How does a binder hold on to a surface where greasy side chains lie among charged ones? The target is an archaeal winged helix-turn-helix protein, and the site, mostly helical, mixes phenylalanines with glutamates and lysines. Covering nonpolar surface is generally favorable, but a polar group stripped of water needs a new partner. Our binder is a nanobody, numbered sequentially along its chain. All structures and effects on binding here are computed, not measured.

Target: MHDYSDEELKAHMLYKLARKNRWGGKHTELINVRSALPKEQRHHAERLAKELADAGFLTWLKKTGQIHVSLQSGRRQEIVGFVEKYLGKQYW

Starting nanobody: QVQLVESGGGLVRPGGSLRLSCAASGSISDFILVGWYRQAPGKQRELVARITVGGTTDYADSVKGRFTISRDNAKNAVYLQMNSLKPEDTAVYYCNAFEFTRTIKNYWGQGTQVTVSS

Here is the predicted structure of the unmutated complex.
Amino acid sequence: MHDYSDEELKAHMLYKLARKNRWGGKHTELINVRSALPKEQRHHAERLAKELADAGFLTWLKKTGQIHVSLQSGRRQEIVGFVEKYLGKQYW
Amino acid sequence: QVQLVESGGGLVRPGGSLRLSCAASGSISDFILVGWYRQAPGKQRELVARITVGGTTDYADSVKGRFTISRDNAKNAVYLQMNSLKPEDTAVYYCNAFEFTRTIKNYWGQGTQVTVSS
Repeated sequence: MHDYSDEELKAHMLYKLARKNRWGGKHTELINVRSALPKEQRHHAERLAKELADAGFLTWLKKTGQIHVSLQSGRRQEIVGFVEKYLGKQYW
Repeated sequence: QVQLVESGGGLVRPGGSLRLSCAASGSISDFILVGWYRQAPGKQRELVARITVGGTTDYADSVKGRFTISRDNAKNAVYLQMNSLKPEDTAVYYCNAFEFTRTIKNYWGQGTQVTVSS
């Protein structure tokens, strides 16, 4: 059982969004992203997503009580580098 | 506190080559993205090349096939190999390092002049 740091959790969330091709207007519900986290750490997902949005890595859309997110298209290389730093090289 | 120092600039004839180096006082493996930008007189600073911590590269269209960015984490350095130089490449070249943990931090070198002229 691993207890990931905030940075590692963020990297998992970014990587899942990238694997599912969720850039720009291609939003997905935050619930679909939080499943990328270990079960015991999923309660951090909203706080971490907001931190990523505040840093300019995610779009943030709240409708009907649900949060939707996507990757900021203009930050592709920054997002790739972040994922690589905390998860290692990935097949993109 | 990170300092970036560029070297390798100079005067070269069209078609020639130069290799720029950027030495960092801290560990470049801490940066998610390092790269080179350039600024010619009267123009805005523009991206030349970037490389991620994992080695993924990004180039401006105007330099693709002529310039190669690389990094050497053991030497704490970033390099730009510039081949087939053109007068349009004349500019001050700046090293940049990008960090993000909680906040975005950008570090810039002081620049090195590259002049391509007959």

Each mutant is compared with the baseline, the best design so far. Changes always fall on the nanobody, and the residues they touch belong to the target.

## Hydroxyls and small side chains

What happens with serine in place of Thr56, glycine in place of Asp58 and tyrosine in place of Phe100? In CDR2, Thr56 hydrogen-bonds to Glu84 and Asp58 rests on Gln77. In CDR3, Phe100 lies against the target's Ala55, Phe57 and Phe82.

The mutant is predicted to bind much more tightly, and all three changes enter the baseline. Tyr100 keeps the ring's contacts and adds a hydrogen bond to Lys10, while Ser56 and Gly58 only graze Gln77. The nanobody's Glu99 also gains a salt bridge to Lys85. The new polar links plausibly help, though no single change can claim the credit.

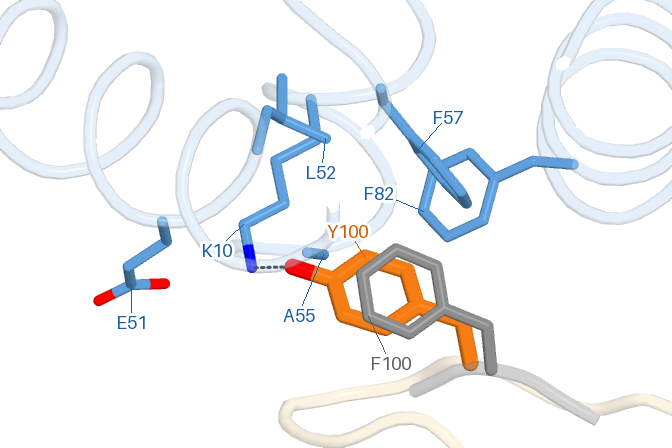
Tyrosine in place of Phe100 near the target's Lys10, Ala55, Phe57 and Phe82, with the old side chain gray, the new orange and target residues blue. Only one of the repeated predictions is pictured each time, with dashes for its possible hydrogen bonds; a bond that most other predictions lack is treated as absent in the text.

## An acid in CDR1

Leu33 sits against Gln77 and Glu78. What does glutamate in its place do?

It ranks far lower, and the prediction finds no reliable way to seat it. Losing leucine's nonpolar packing is a likely cause, perhaps worsened by putting a negative charge beside Glu78.

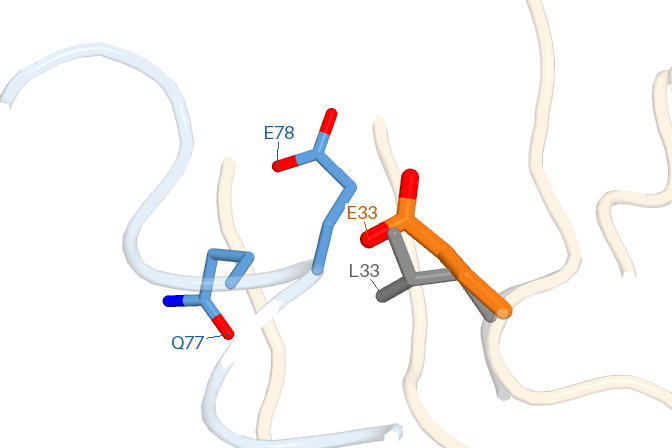
Glutamate in place of Leu33, beside the target's Gln77 and Glu78.

## A change in each loop

Consider histidine in place of Ile32, methionine in place of Gly55 and tyrosine in place of Ile104. Ile32 nestles among Glu78, Gly81, Phe82 and Lys85, the nanobody's Gly55 brushes Glu84, and Ile104 meets the target's Ala55. How does this mutant fare?

It scores far below the baseline, with no trustworthy pose. Histidine may be too polar for isoleucine's niche, but either of the other changes could be responsible.

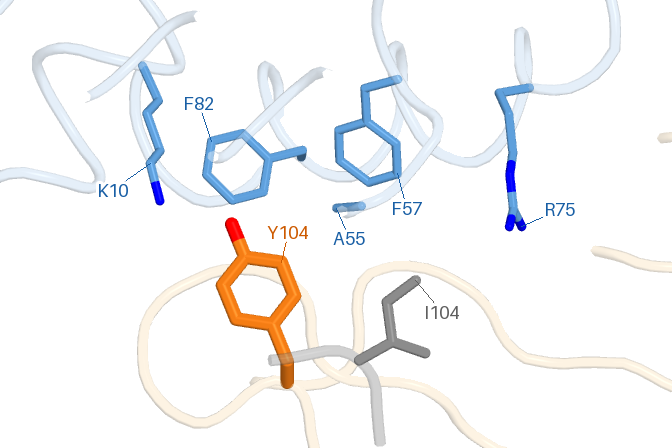
Tyrosine in place of Ile104, overlaid on the baseline pose near the target's Ala55, Phe57 and Arg75.

## Moving a ring

Leu33 and Phe98 both touch Glu78, with the leucine also on Gln77 and the ring on Phe57. What if we put tyrosine in place of Leu33, serine in place of Phe98 and aspartate in place of Glu99, the partner of Lys85?

Binding is predicted to be much weaker, and the placement becomes uncertain. Serine cannot cover what a ring covers, and aspartate has a shorter reach than glutamate, so several contacts may suffer together.

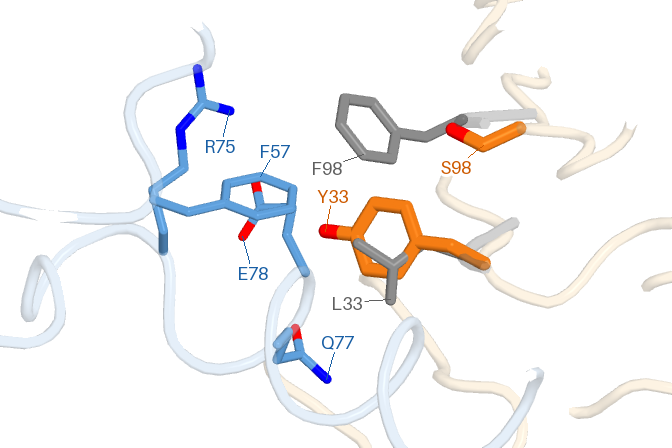
Tyrosine in place of Leu33 and serine in place of Phe98, overlaid on the baseline pose near the target's Phe57, Gln77 and Glu78.

## A charge reversal

Asp30 hydrogen-bonds to Lys85 through the backbone, the nanobody's Thr57 skims Gln77, and Ile104 leans on Ala55. What follows from lysine in place of Asp30, serine in place of Thr57 and leucine in place of Ile104?

The changes are predicted to destabilize the complex greatly, leaving no dependable pose. Repulsion between the new lysine and Lys85 is conceivable, although even the two conservative changes cannot be cleared.

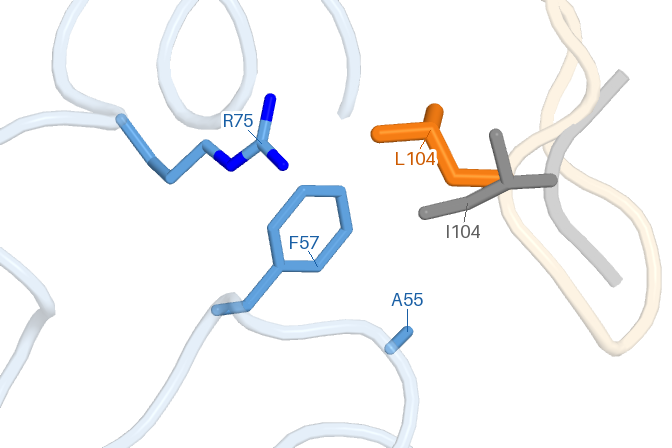
Leucine in place of Ile104, near the target's Ala55, Phe57 and Arg75.

## Larger aromatics

Take phenylalanine in place of Leu33, phenylalanine in place of Gly58 and tryptophan in place of Phe98. The old residues lie along Gln77, Glu78 and Phe57, the glycine only lightly. What does the extra bulk do?

This mutant ranks far lower and cannot be placed with confidence. Large rings bury more surface only where there is room, and crowding is a reasonable guess here.

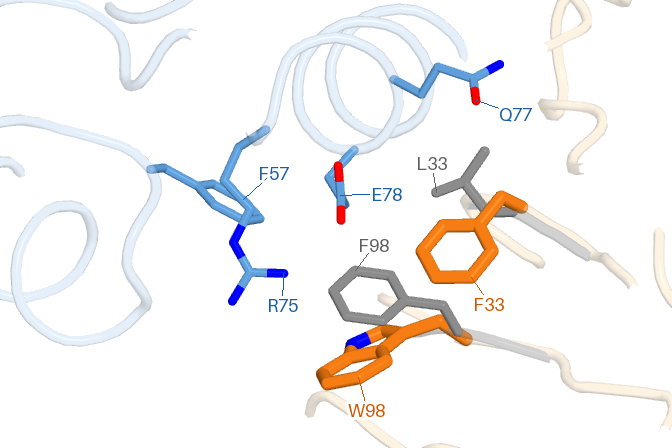
Tryptophan in place of Phe98 and phenylalanine in place of Leu33, overlaid on the baseline pose near the target's Phe57, Gln77 and Glu78.

## Smaller residues in CDR3

Glu99 pairs with Lys85, Tyr100 links Lys10 to the nonpolar patch, and Ile104 touches Ala55. How does the loop do with glycine in place of Glu99, leucine in place of Tyr100 and alanine in place of Ile104?

It is predicted to bind far worse, in no well-defined position. A charge, a hydroxyl and much nonpolar surface go at once, and we cannot say which matters most.

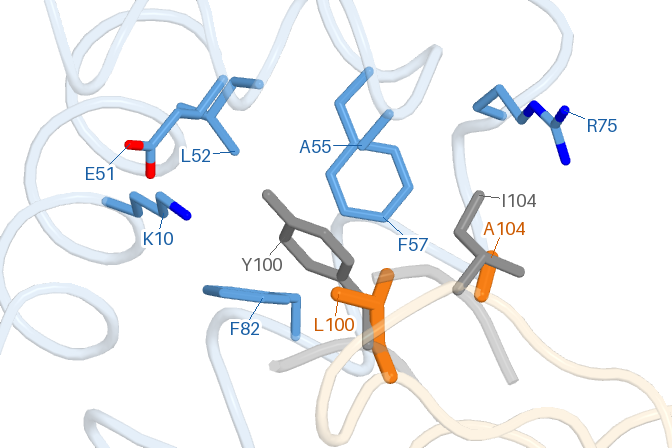
Leucine in place of Tyr100 and alanine in place of Ile104, near the target's Lys10, Ala55, Phe57 and Phe82.

## Amides and an imidazole

Suppose we put asparagine in place of Ile32, histidine in place of Leu33 and asparagine in place of Arg102. The first two cover part of the helix from Gln77 to Lys85, while Arg102 has no lasting contact. Do polar groups suit this surface?

The mutant scores far below the baseline, and its pose is unresolved. Possibly the CDR1 pair is valued for covering hydrocarbon, which even glutamate and lysine carry along their stems.

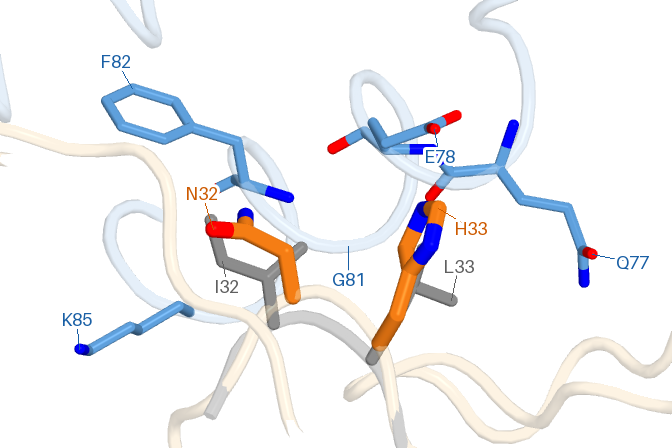
Asparagine in place of Ile32 and histidine in place of Leu33, overlaid on the baseline pose near the target's Glu78, Gly81 and Phe82.

## Position 50

Arg50, in CDR2, forms a salt bridge with Glu78. What do you expect from glycine in its place?

The mutant is predicted to bind better and becomes the baseline. The salt bridge is gone, and Gly50 makes a backbone hydrogen bond to Gln77. Removing the long side chain may let the helix settle closer. An exposed salt bridge can also be worth little, since water satisfies both charges well.

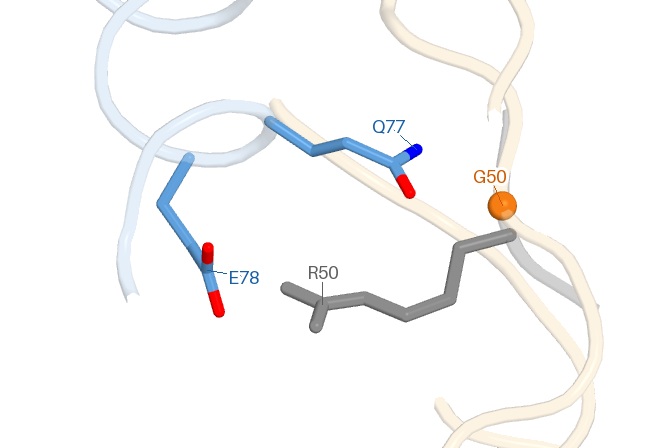
Glycine in place of Arg50, by the target's Gln77 and Glu78.

## More hydrocarbon

Asp30 has its backbone bond to Lys85, Gly58 grazes Gln77, and Tyr100 reaches Lys10. What about tryptophan in place of Asp30, leucine in place of Gly58 and phenylalanine in place of Tyr100?

This combination ranks far lower. Trp30 keeps the backbone bond, Leu58 now presses on Gln77, and Phe100 retains the nonpolar patch but loses Lys10. That fits a useful role for the tyrosine hydroxyl, without isolating it.

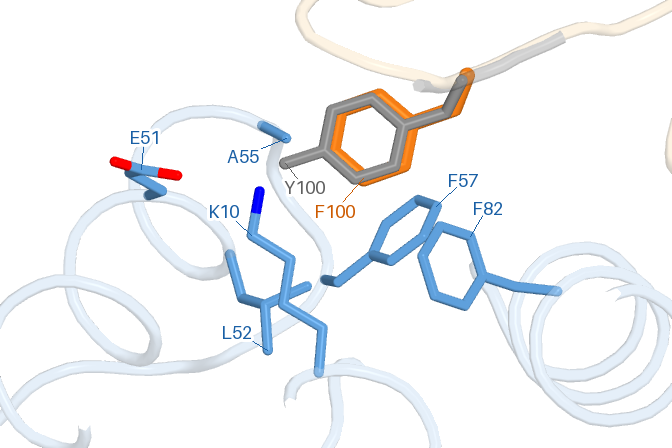
Phenylalanine in place of Tyr100, near the target's Lys10, Ala55, Phe57 and Phe82.

## A hydroxyl in CDR1

With serine in place of Leu33, how does a small, neutral residue fare against Gln77 and Glu78?

Predicted binding is far weaker, with no convincing pose. Charge alone, then, is unlikely to explain the glutamate result. Both substitutions give up leucine's branched hydrocarbon, which is probably what this spot needs.

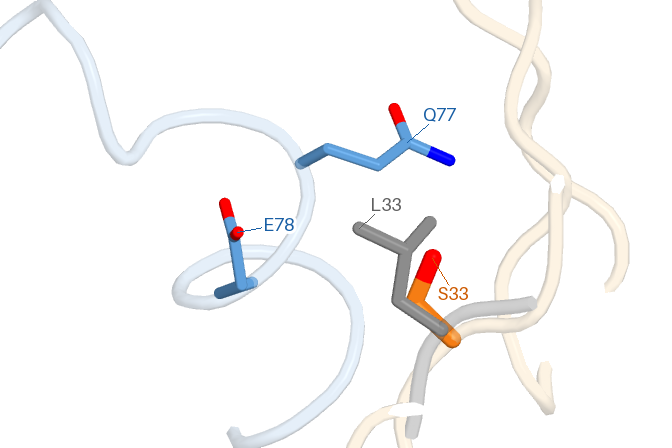
Serine in place of Leu33, beside the target's Gln77 and Glu78.

## Two glycines and a tyrosine

Gly50 and Gly54 make backbone hydrogen bonds to Gln77 and Glu84, and Tyr100 bonds to Lys10. What comes of phenylalanine in place of Gly50, leucine in place of Gly54 and glutamate in place of Tyr100?

The mutant scores far below the baseline, and its orientation is in doubt. Side chains may obstruct the close backbone approach that glycine allows. Glutamate could in principle pair with Lys10, but is a poor match for the phenylalanines nearby.

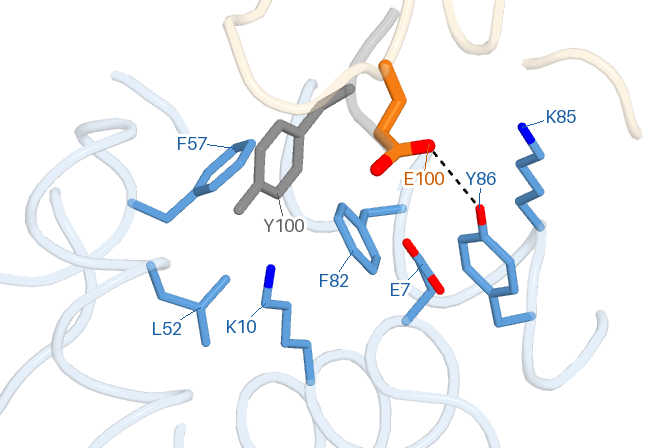
Glutamate in place of Tyr100, near the target's Lys10, Phe57, Phe82 and Lys85.

## Ring or branch

Phe98 spans the target's Phe57 and Glu78. What does isoleucine in its place do?

This one change is predicted to destabilize the complex greatly. Ile98 still touches Glu78 but not Phe57, and the neighboring Glu99 loses its salt bridge to Lys85. Being nonpolar seems insufficient: the ring probably both reaches Phe57 and helps position the loop.

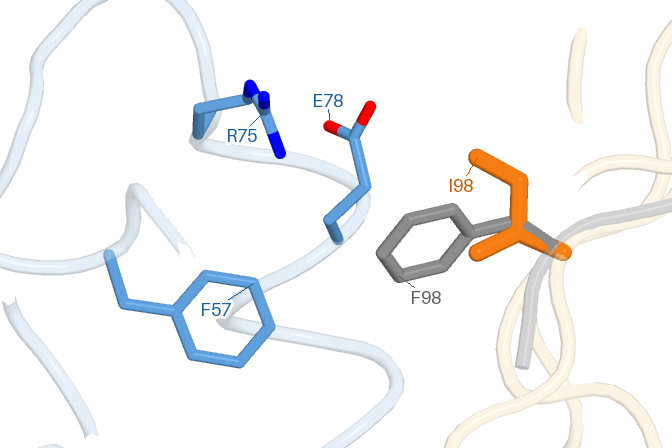
Isoleucine in place of Phe98, near the target's Phe57, Arg75 and Glu78.

## A lysine and two rings

In the current baseline, Ser56 hydrogen-bonds to Glu84, Leu33 lies on Gln77 and Glu78, and Ile104 meets Ala55. How do phenylalanine in place of Leu33, lysine in place of Ser56 and tyrosine in place of Ile104 perform?

They are predicted to bind far worse, and no credible pose emerges. Lysine might have paired with Glu84, but both rings have appeared in low-ranking mutants before, so its own effect stays unknown.

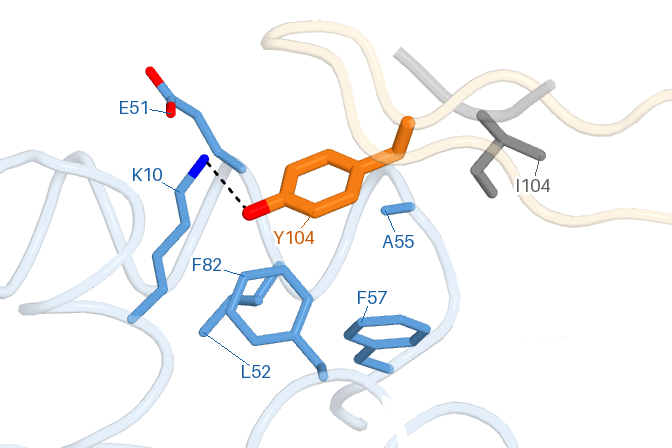
Tyrosine in place of Ile104, near the target's Ala55, Phe57 and Phe82.

## Beside Gly81

Ile32 and Val53 both lie over Gly81 and Lys85, while Thr101 skirts Glu7, Lys10 and Tyr86. What is the effect of phenylalanine in place of Ile32, isoleucine in place of Val53 and asparagine in place of Thr101?

The mutant ranks far lower, without a settled position. Gly81 leaves a shallow hollow on the helix, which the two larger side chains may overfill.

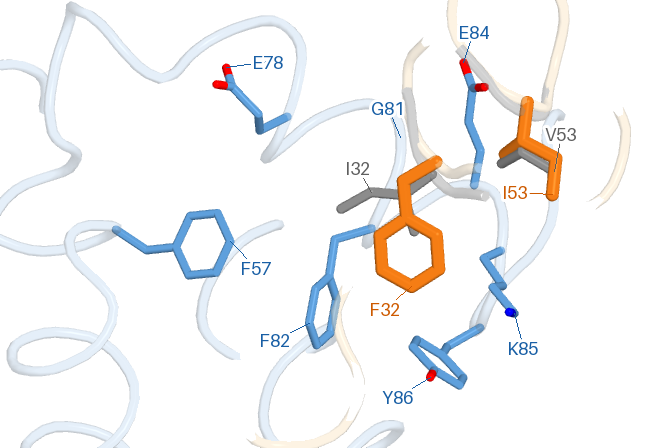
Phenylalanine in place of Ile32 and isoleucine in place of Val53, near the target's Gly81, Phe82, Glu84 and Lys85.

## An amide, an acid and a sulfur

Asp30 bonds to Lys85, Ser56 bonds to Glu84, and Phe98 covers Phe57 and Glu78. What happens with asparagine in place of Asp30, glutamate in place of Ser56 and methionine in place of Phe98?

Much weaker binding is predicted. Asn30 only brushes Lys85, Glu56 brings like charge near Glu84, and Met98 misses Phe57. Glu99 loses its salt bridge and Tyr100 leaves Ala55. New contacts, a backbone bond from Tyr100 to Lys85 and Ile104 against Phe57, apparently do not compensate.

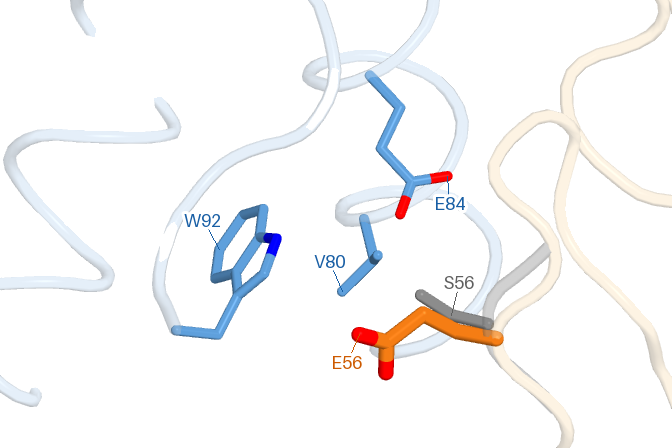
Glutamate in place of Ser56, near the target's Val80, Glu84 and Trp92.

## An aliphatic CDR3

Phe98 and Tyr100 share Phe57, and Thr101 lightly touches Glu7, Lys10 and Tyr86. Where do leucine in place of Phe98, methionine in place of Tyr100 and valine in place of Thr101 leave us?

They score far below the baseline. Leu98 touches only Glu78, Met100 keeps Phe57 and Phe82 but loses Lys10 and Ala55, and Val101 makes just glancing contacts. The Glu99 salt bridge disappears again, as with isoleucine and methionine at 98, suggesting that it depends on that ring.

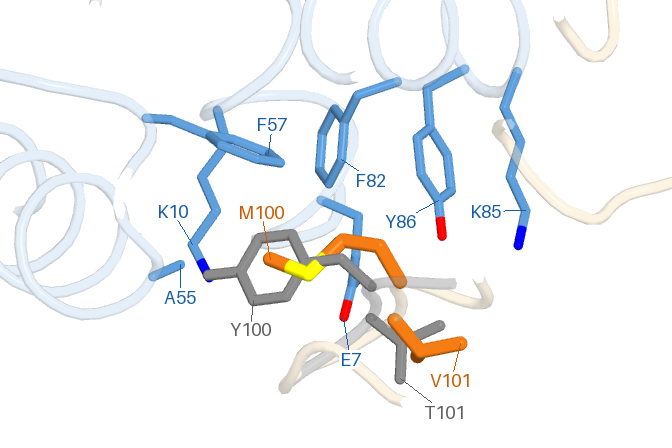
Methionine in place of Tyr100 and valine in place of Thr101, near the target's Lys10, Phe57, Phe82 and Tyr86.

## What the site asks for

The best design carries Gly50, Ser56, Gly58 and Tyr100. It is predicted to bind much more tightly than the start, with a confidently modelled interface.

Final nanobody: QVQLVESGGGLVRPGGSLRLSCAASGSISDFILVGWYRQAPGKQRELVAGITVGGSTGYADSVKGRFTISRDNAKNAVYLQMNSLKPEDTAVYYCNAFEYTRTIKNYWGQGTQVTVSS

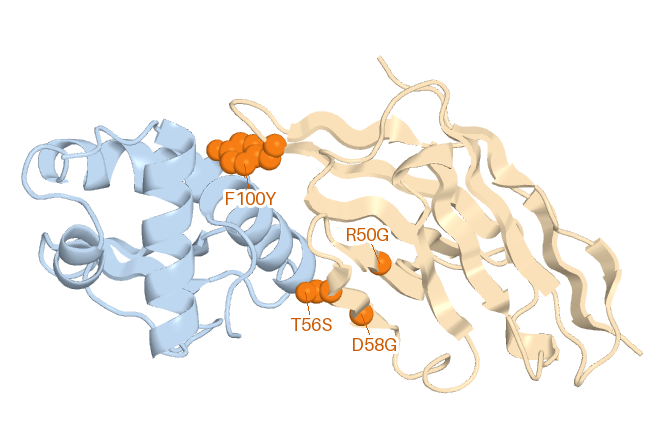
The final complex, with the target pale blue, the nanobody pale orange and side chains that differ from the start as orange spheres.

The predictions favor aliphatic side chains along the target's helix, at the nanobody's Ile32, Leu33 and Val53. They favor a compact CDR2, with Gly50 bonding to Gln77 and Thr52, Gly54 and Ser56 bonding to Glu84. In CDR3 they favor Phe98 against the target's Phe57, Tyr100 covering Ala55, Phe57 and Phe82 while reaching Lys10, and Ile104 on Ala55. The target's Lys85 is met by Glu99 and a backbone bond from Asp30.

Single changes give the firmest guidance: keep leucine at 33 and phenylalanine at 98, and prefer glycine to arginine at 50. More tentatively, the predictions argue against extra bulk along the helix, polar residues at 32, an acid facing Glu84 and giving up the tyrosine at 100.